# Side-chain recognition between a minibinder and an HNH endonuclease

The target is a bacterial HNH endonuclease, or possibly one domain of it. The site considered here spans helices and loops, and combines nonpolar side chains with acidic and other polar ones.

Target sequence: MNPAFHTETHRVARKRHTCTECRGYIEPGDRYEFVSGLWDGDVSTYKTCAQCEAARDFYVNELNSTDFRDHEEGAYCYREVRCDLEEAANDIPPGTGLKFRAYRHVVGMRRRGKAAREERNAELLLVCQRRDVASLERAQ

Starting sequence of the 66-residue minibinder: MDKRVRVLVFYLSTPPDFGAYSDAELFGMFRSYRRLTKAGRLDEVRREVPGENLEAFIAYFRRVMG

Co-folded model of the target and the binder:
């Protein structure tokens, strides 16, 4: 399931990071998983917020393990946890606690990503507005 | 053998008892079935299990999943 080489550590954020899985913010003081690895000769890094780590663990331990009868189970791919979890959730029998818990994770991931995107867009708009004001002042 | 085929063969080699399966077991069967059907590979299961067992499963899946 893993790359040719990788290291996994848990860190406490010293600055804001963006979660690889949900694209939400990892704020200073938050714990997160940091992975560094070598894939096809290229170094890649992945930062996973605590909530997406819980979603991944749920997928691996409760959905993927129930899908397997032997040791060939693939656990997950980085950047694909939400999509894989949502696809799996769609196949859980309706009206079950298992389905509710799966969708709760997916919704959480989507909400965190949406909130972060909205914040970035608002910041970009402010930067553009300041640039436009500066341009008008220079033209004078 | 593909793991999705193995899952369905495991459960459907004998007559299925859908009342006896846990939600997690049903999930495993449903996911395997949907993925194999999407890939056009359901015949790999059909060759390995009694046809009546597979048809009973398909009918149950349609009933439950709509």

All structures and outcomes described here are computed predictions, and none comes from an experiment. Each trial makes one or more swaps in the template, the best design up to that point. Swaps always refer to the binder.

At the start, binder helix 2 supplies most of the interface, lying against target L63 and the stretch from E87 to T96. Binder helix 4 reaches target D91 and P94, and helix 1 reaches target D70.

## Where helices 2 and 4 meet the target

Trial 1 makes the swap F27I, which comes out far behind in the prediction. In the template, binder F27 rests against target L63, A88, D91 and I92, a largely nonpolar group. The variant cannot be placed reliably on the target, so its contacts are unknown. A shorter, branched side chain probably cannot cover the surface that the flat ring does.

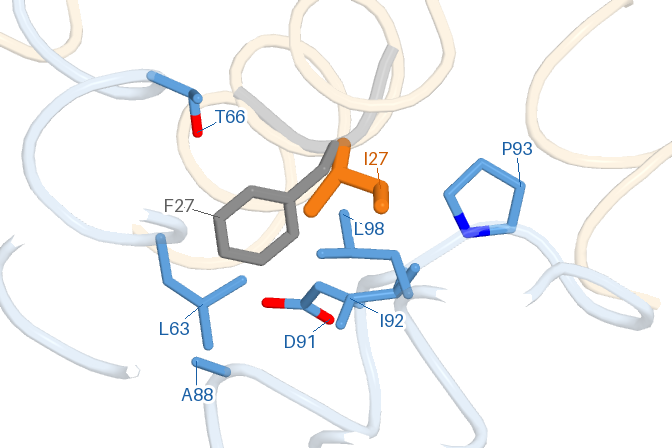
F27I, with the variant laid onto the template's pose near target L63, A88, D91 and I92, showing the old side chain in gray, the new one in orange and target residues in blue. The close-ups each come from a single predicted structure, whose polar contacts are dashed; some don't hold up in repeat predictions, and the text doesn't count them.

In trial 2, V64S falls behind the template. Binder V64, in helix 4, touches target P94, whereas the serine variant has no dependable modelled position. Proline offers a hydrocarbon ring, for which a small hydroxyl-bearing side chain is plausibly a poorer partner than valine.

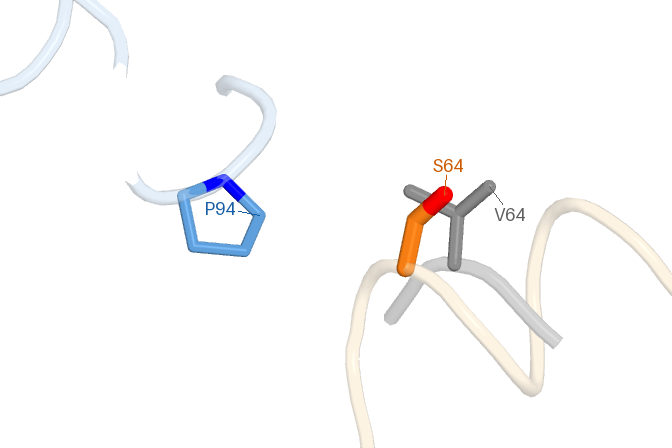
V64S beside target P94.

R31K, in trial 3, also comes out behind. Binder R31, in helix 2, forms hydrogen bonds to target Y59 and N64 and lies against D91. With lysine, the arrangement of the complex is uncertain. Since the positive charge is retained, the result suggests that arginine's reach or its broad hydrogen-bonding head matters here.

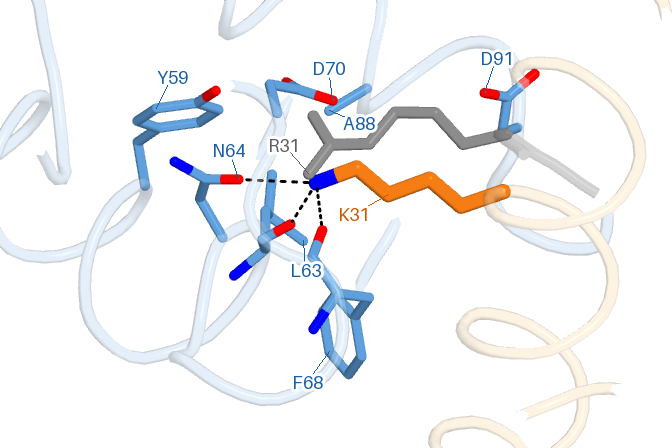
R31K among target residues including Y59, N64 and D91.

Trial 4 tests F27R, and the prediction puts it far behind. No trustworthy placement emerges to compare with the ring's contacts. Although acidic target D91 is close, putting a charge among target L63, A88 and I92 is likely to be costly, because a charged group resists giving up its water.

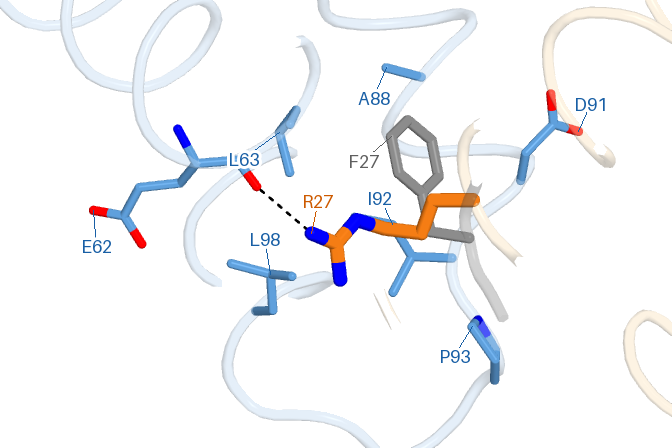
F27R with target L63, A88, D91 and I92 around it.

Trial 5, G28H, comes out ahead in the prediction and becomes the template. Binder G28, in helix 2, only grazes target T66, while histidine reaches target L63 and F68. The added surface may explain the gain, and replacing glycine also tends to steady a helix. The variant leads even though binder R31 loses its hydrogen bond to target Y59.

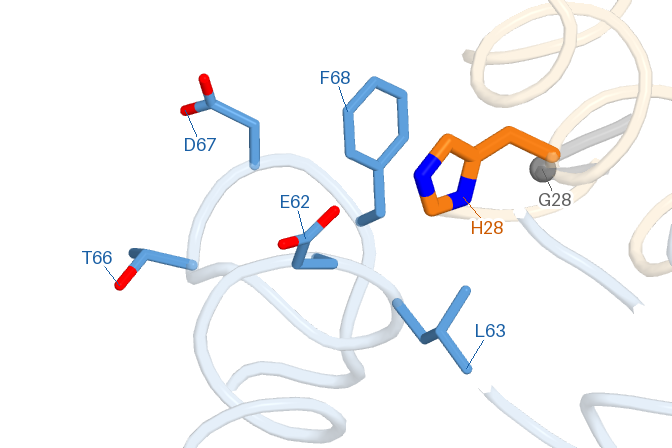
G28H near target L63, T66 and F68.

## The margins of the interface

With F61R, trial 6 finishes about level with the template. Binder F61, in helix 4, has no lasting contact with the target, while arginine forms a salt bridge to target D91. Binder K3 also gains contact with target D67 and hydrogen bonds to the backbone of T66 and D67. These additions bring no clear benefit, perhaps because exposed polar groups are already well served by water. The swap is not kept.

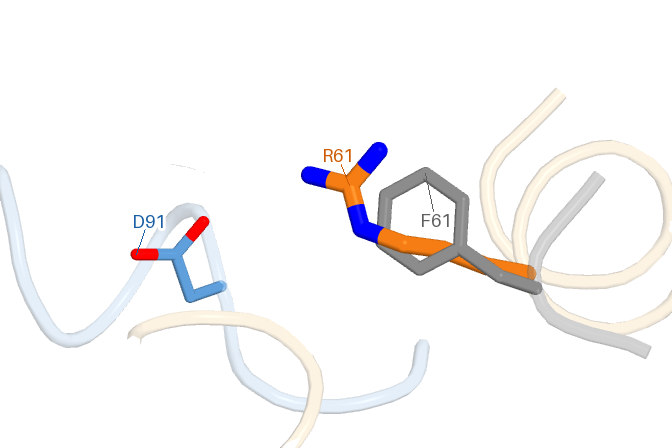
F61R beside target D91.

Trial 7 combines R4Y, F10K and G19A, and the set comes out ahead. Binder R4, in helix 1, brushes target D70, and the tyrosine replacing it makes no persistent contact. Binder positions 10, in helix 1, and 19, in a loop, have none before or after. The contacts do not explain the gain, and no single swap can take the credit. All three pass into the template.

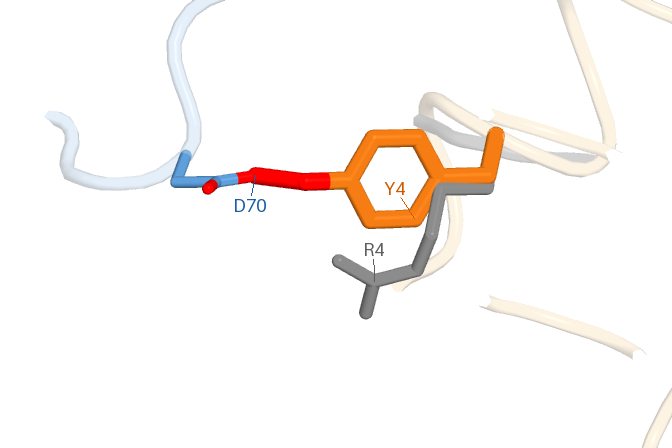
R4Y near target D70.

## Around target D91 and P93

The swap in trial 8, R34A, lands far behind in the prediction. Binder R34, in helix 2, forms a salt bridge with target D91, which alanine scarcely reaches. Loss of that charge pair is the likely cause. A salt bridge from binder R6 to target D70, seen in the starting design but absent from this template, returns without making up the difference.

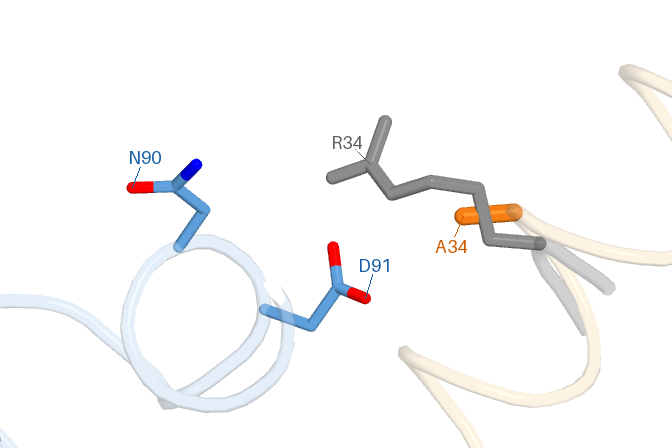
R34A with target N90 and D91.

Trial 9 introduces F30L and comes out far behind. Binder F30, in helix 2, spans target D91 and P93, while leucine keeps only P93. Aromatic rings often stack well against proline, and the ring's breadth seems to supply something that nonpolar character alone does not. Binder R6 again pairs with target D70.

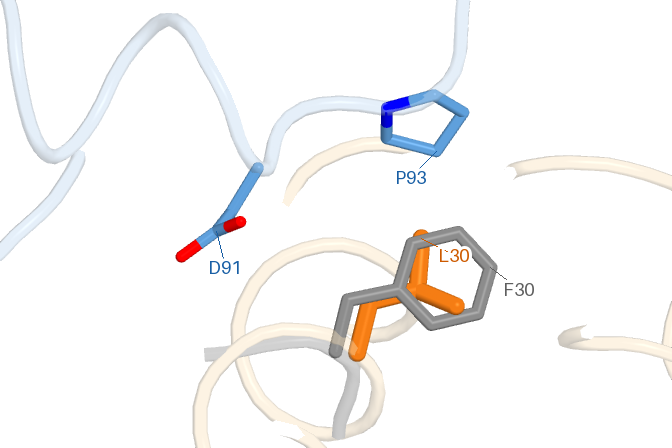
F30L next to target D91 and P93.

L26Y leaves trial 10 behind the template. Both leucine and tyrosine at this helix 2 position touch target P93, and the variant also gains the bridge from binder R6 to target D70. The contacts offer no clear reason for the setback, though the larger, more polar side chain may fit less comfortably.

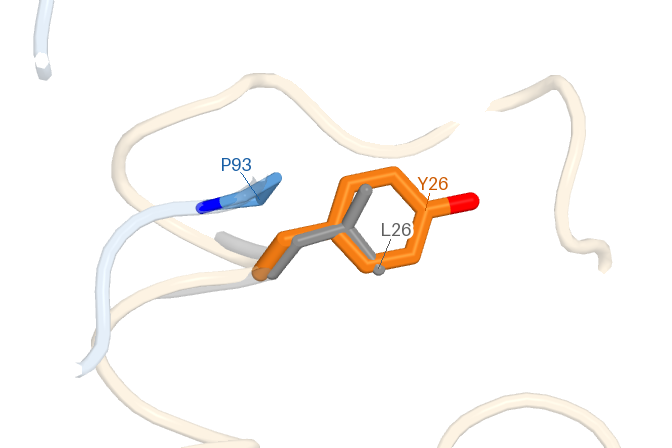
L26Y beside target P93.

Trial 11 makes K3D, F27Y and R31Y together, and the prediction places the variant far behind. Binder position 3 shifts its contact from target F68 to R69. Binder Y27 retains the partners of phenylalanine and adds target F68. Binder Y31 touches target F68 and D91 but lacks the hydrogen bond that R31, in this template, makes to the backbone of target L63.

That missing bond, a hydroxyl in nonpolar surroundings, or a less positive binder facing an acidic site could each contribute. The trial cannot separate them.

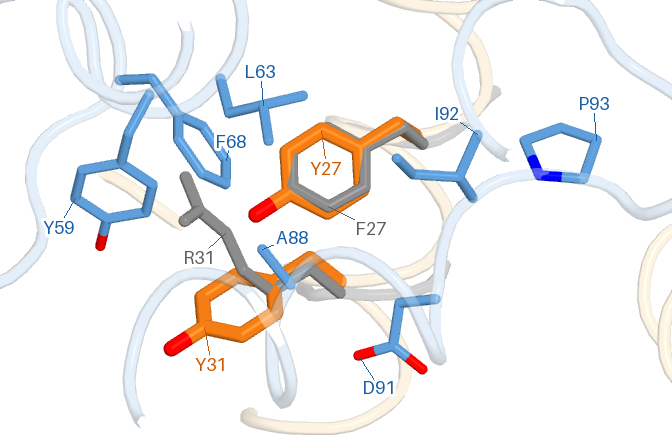
F27Y and R31Y among target residues including L63, F68, A88, D91 and I92.

In trial 12, M65V comes out far behind. Binder M65 extends from helix 4 to target D91, whereas valine holds no regular contact. Methionine's long, flexible chain appears to cross a gap that a short, branched one cannot. Gains elsewhere do not compensate: binder R6 pairs with target D70, and binder R34 donates a hydrogen bond to the backbone of target N90.

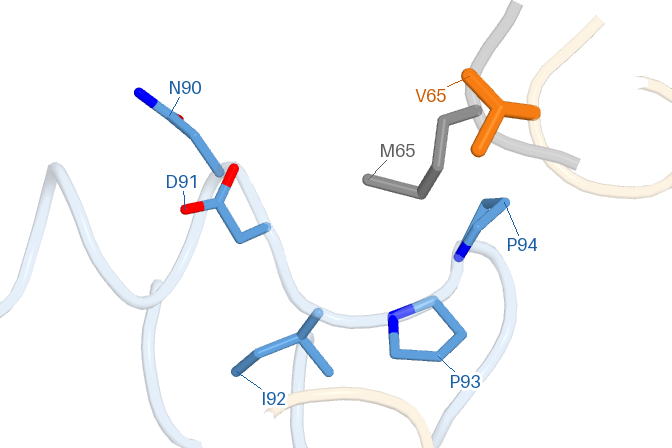
M65V near the target stretch from N90 to P94.

## Helix 2 across target L63 and D91

Trial 13, F27W, trails the template by a wide margin in the prediction. Tryptophan preserves the contacts with target L63, A88, D91 and I92, adds N64, and forms a hydrogen bond to the backbone of A88. These contacts alone do not account for the result. Taken with the isoleucine and arginine variants, it suggests a site closely matched to phenylalanine, which a larger ring may enter only with strain.

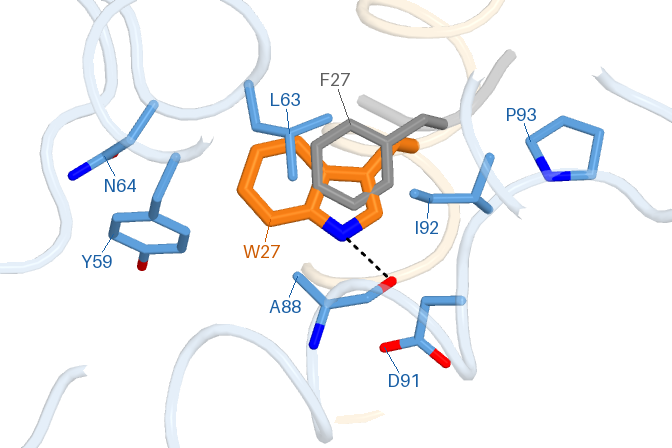
F27W with target L63, N64, A88, D91 and I92.

H28N, F30Y and R34N together put trial 14 far behind. In the template, binder H28 meets target L63 and F68, binder F30 covers target D91 and P93, and binder R34 pairs with target D91. The variant's position on the target is too uncertain to show what survives. Losing the arginine is a reasonable suspect given R34A, but the share of each swap is unknown.

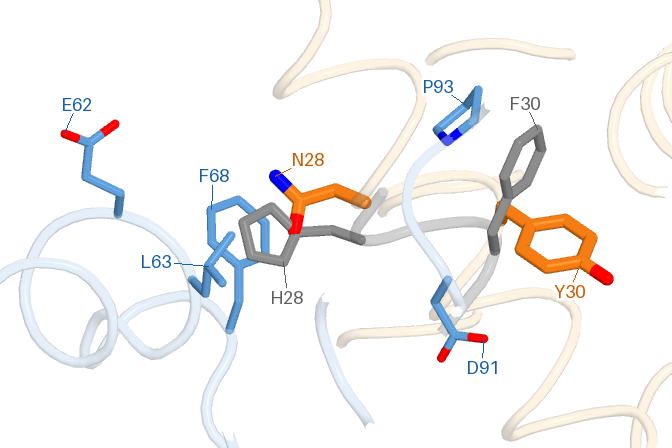
H28N and F30Y near target L63, F68, D91 and P93.

Trial 15 tests R34Q, which also comes out far behind. Glutamine still reaches target D91, but with a neutral hydrogen bond in place of the salt bridge, and binder R6 regains its pairing with target D70. Since both alanine and glutamine fare so poorly, positive charge is probably central to what binder R34 contributes.

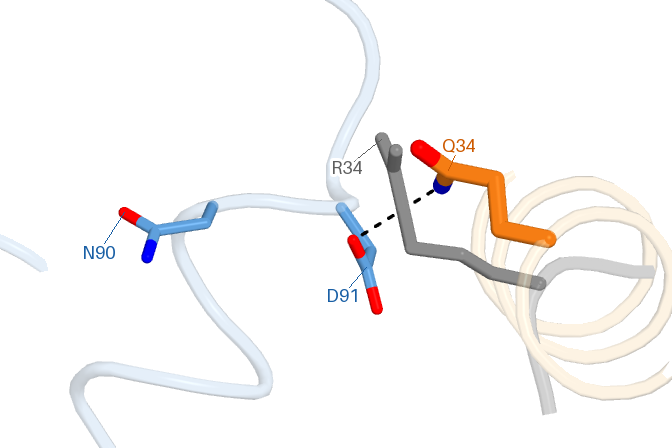
R34Q beside target N90 and D91.

In trial 16, A24L moves ahead in the prediction and is kept. Binder A24 makes only glancing contact with target L98, while leucine settles against both target L63 and L98. The longer side chain plausibly shields more nonpolar surface from water, extending the patch occupied by binder F27 about one helical turn away.

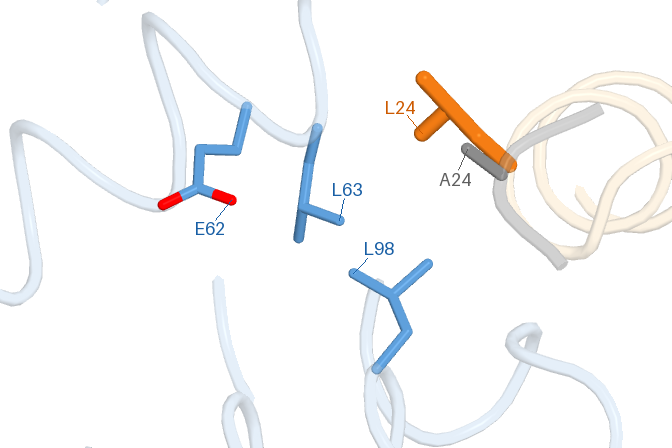
A24L with target E62, L63 and L98.

## The interface as a whole

The best design of the series carries R4Y, F10K, G19A, A24L and G28H, and comes out far ahead of the starting design in the prediction. Its interface is modelled with confidence. In that model, binder H28 forms a hydrogen bond to the backbone of target L63 and joins binder V7 and Y11 against target F68, while binder R31 forms a hydrogen bond to target N64.

Final sequence: MDKYVRVLVKYLSTPPDFAAYSDLELFHMFRSYRRLTKAGRLDEVRREVPGENLEAFIAYFRRVMG

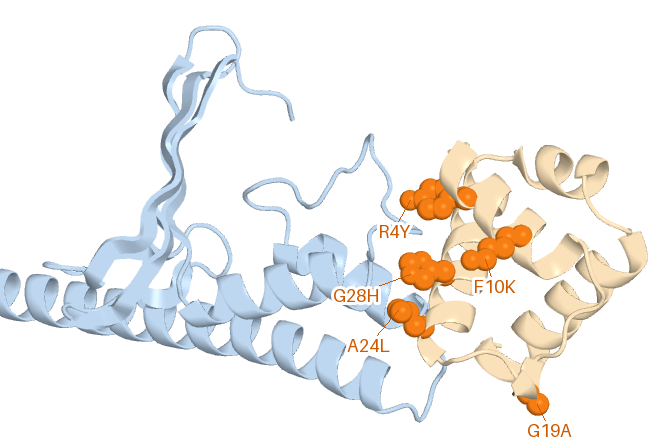
The whole final complex, with the target in pale blue, the binder in pale orange and the side chains that differ from the start as orange spheres.

## What the site asks of a binder

The predictions favor a binder whose helix 2 presents nonpolar side chains of well-matched shape: phenylalanine at 27 against target L63, A88 and I92, and phenylalanine at 30 with leucine at 26 against target P93. Near target L63, leucine at binder position 24 and histidine at 28 are preferred to alanine and glycine, which hardly reach the surface.

On the polar side, they favor arginine at binder position 34 to pair with target D91, and arginine at 31 to form hydrogen bonds around target L63 and N64. Binder R35 pairs with target E87, although no trial tests it. From helix 4, they favor the reach of methionine at 65 and a nonpolar valine at 64 against target P94.

The changes to avoid include several that look conservative: another ring or a branched chain at binder position 27, leucine at 30, lysine at 31 and valine at 65. A charge at 27 or a neutral residue at 34 is also strongly disfavored. Extra salt bridges at the margins do not offset losses at the centre, where the predictions favor preserving both shape and charge.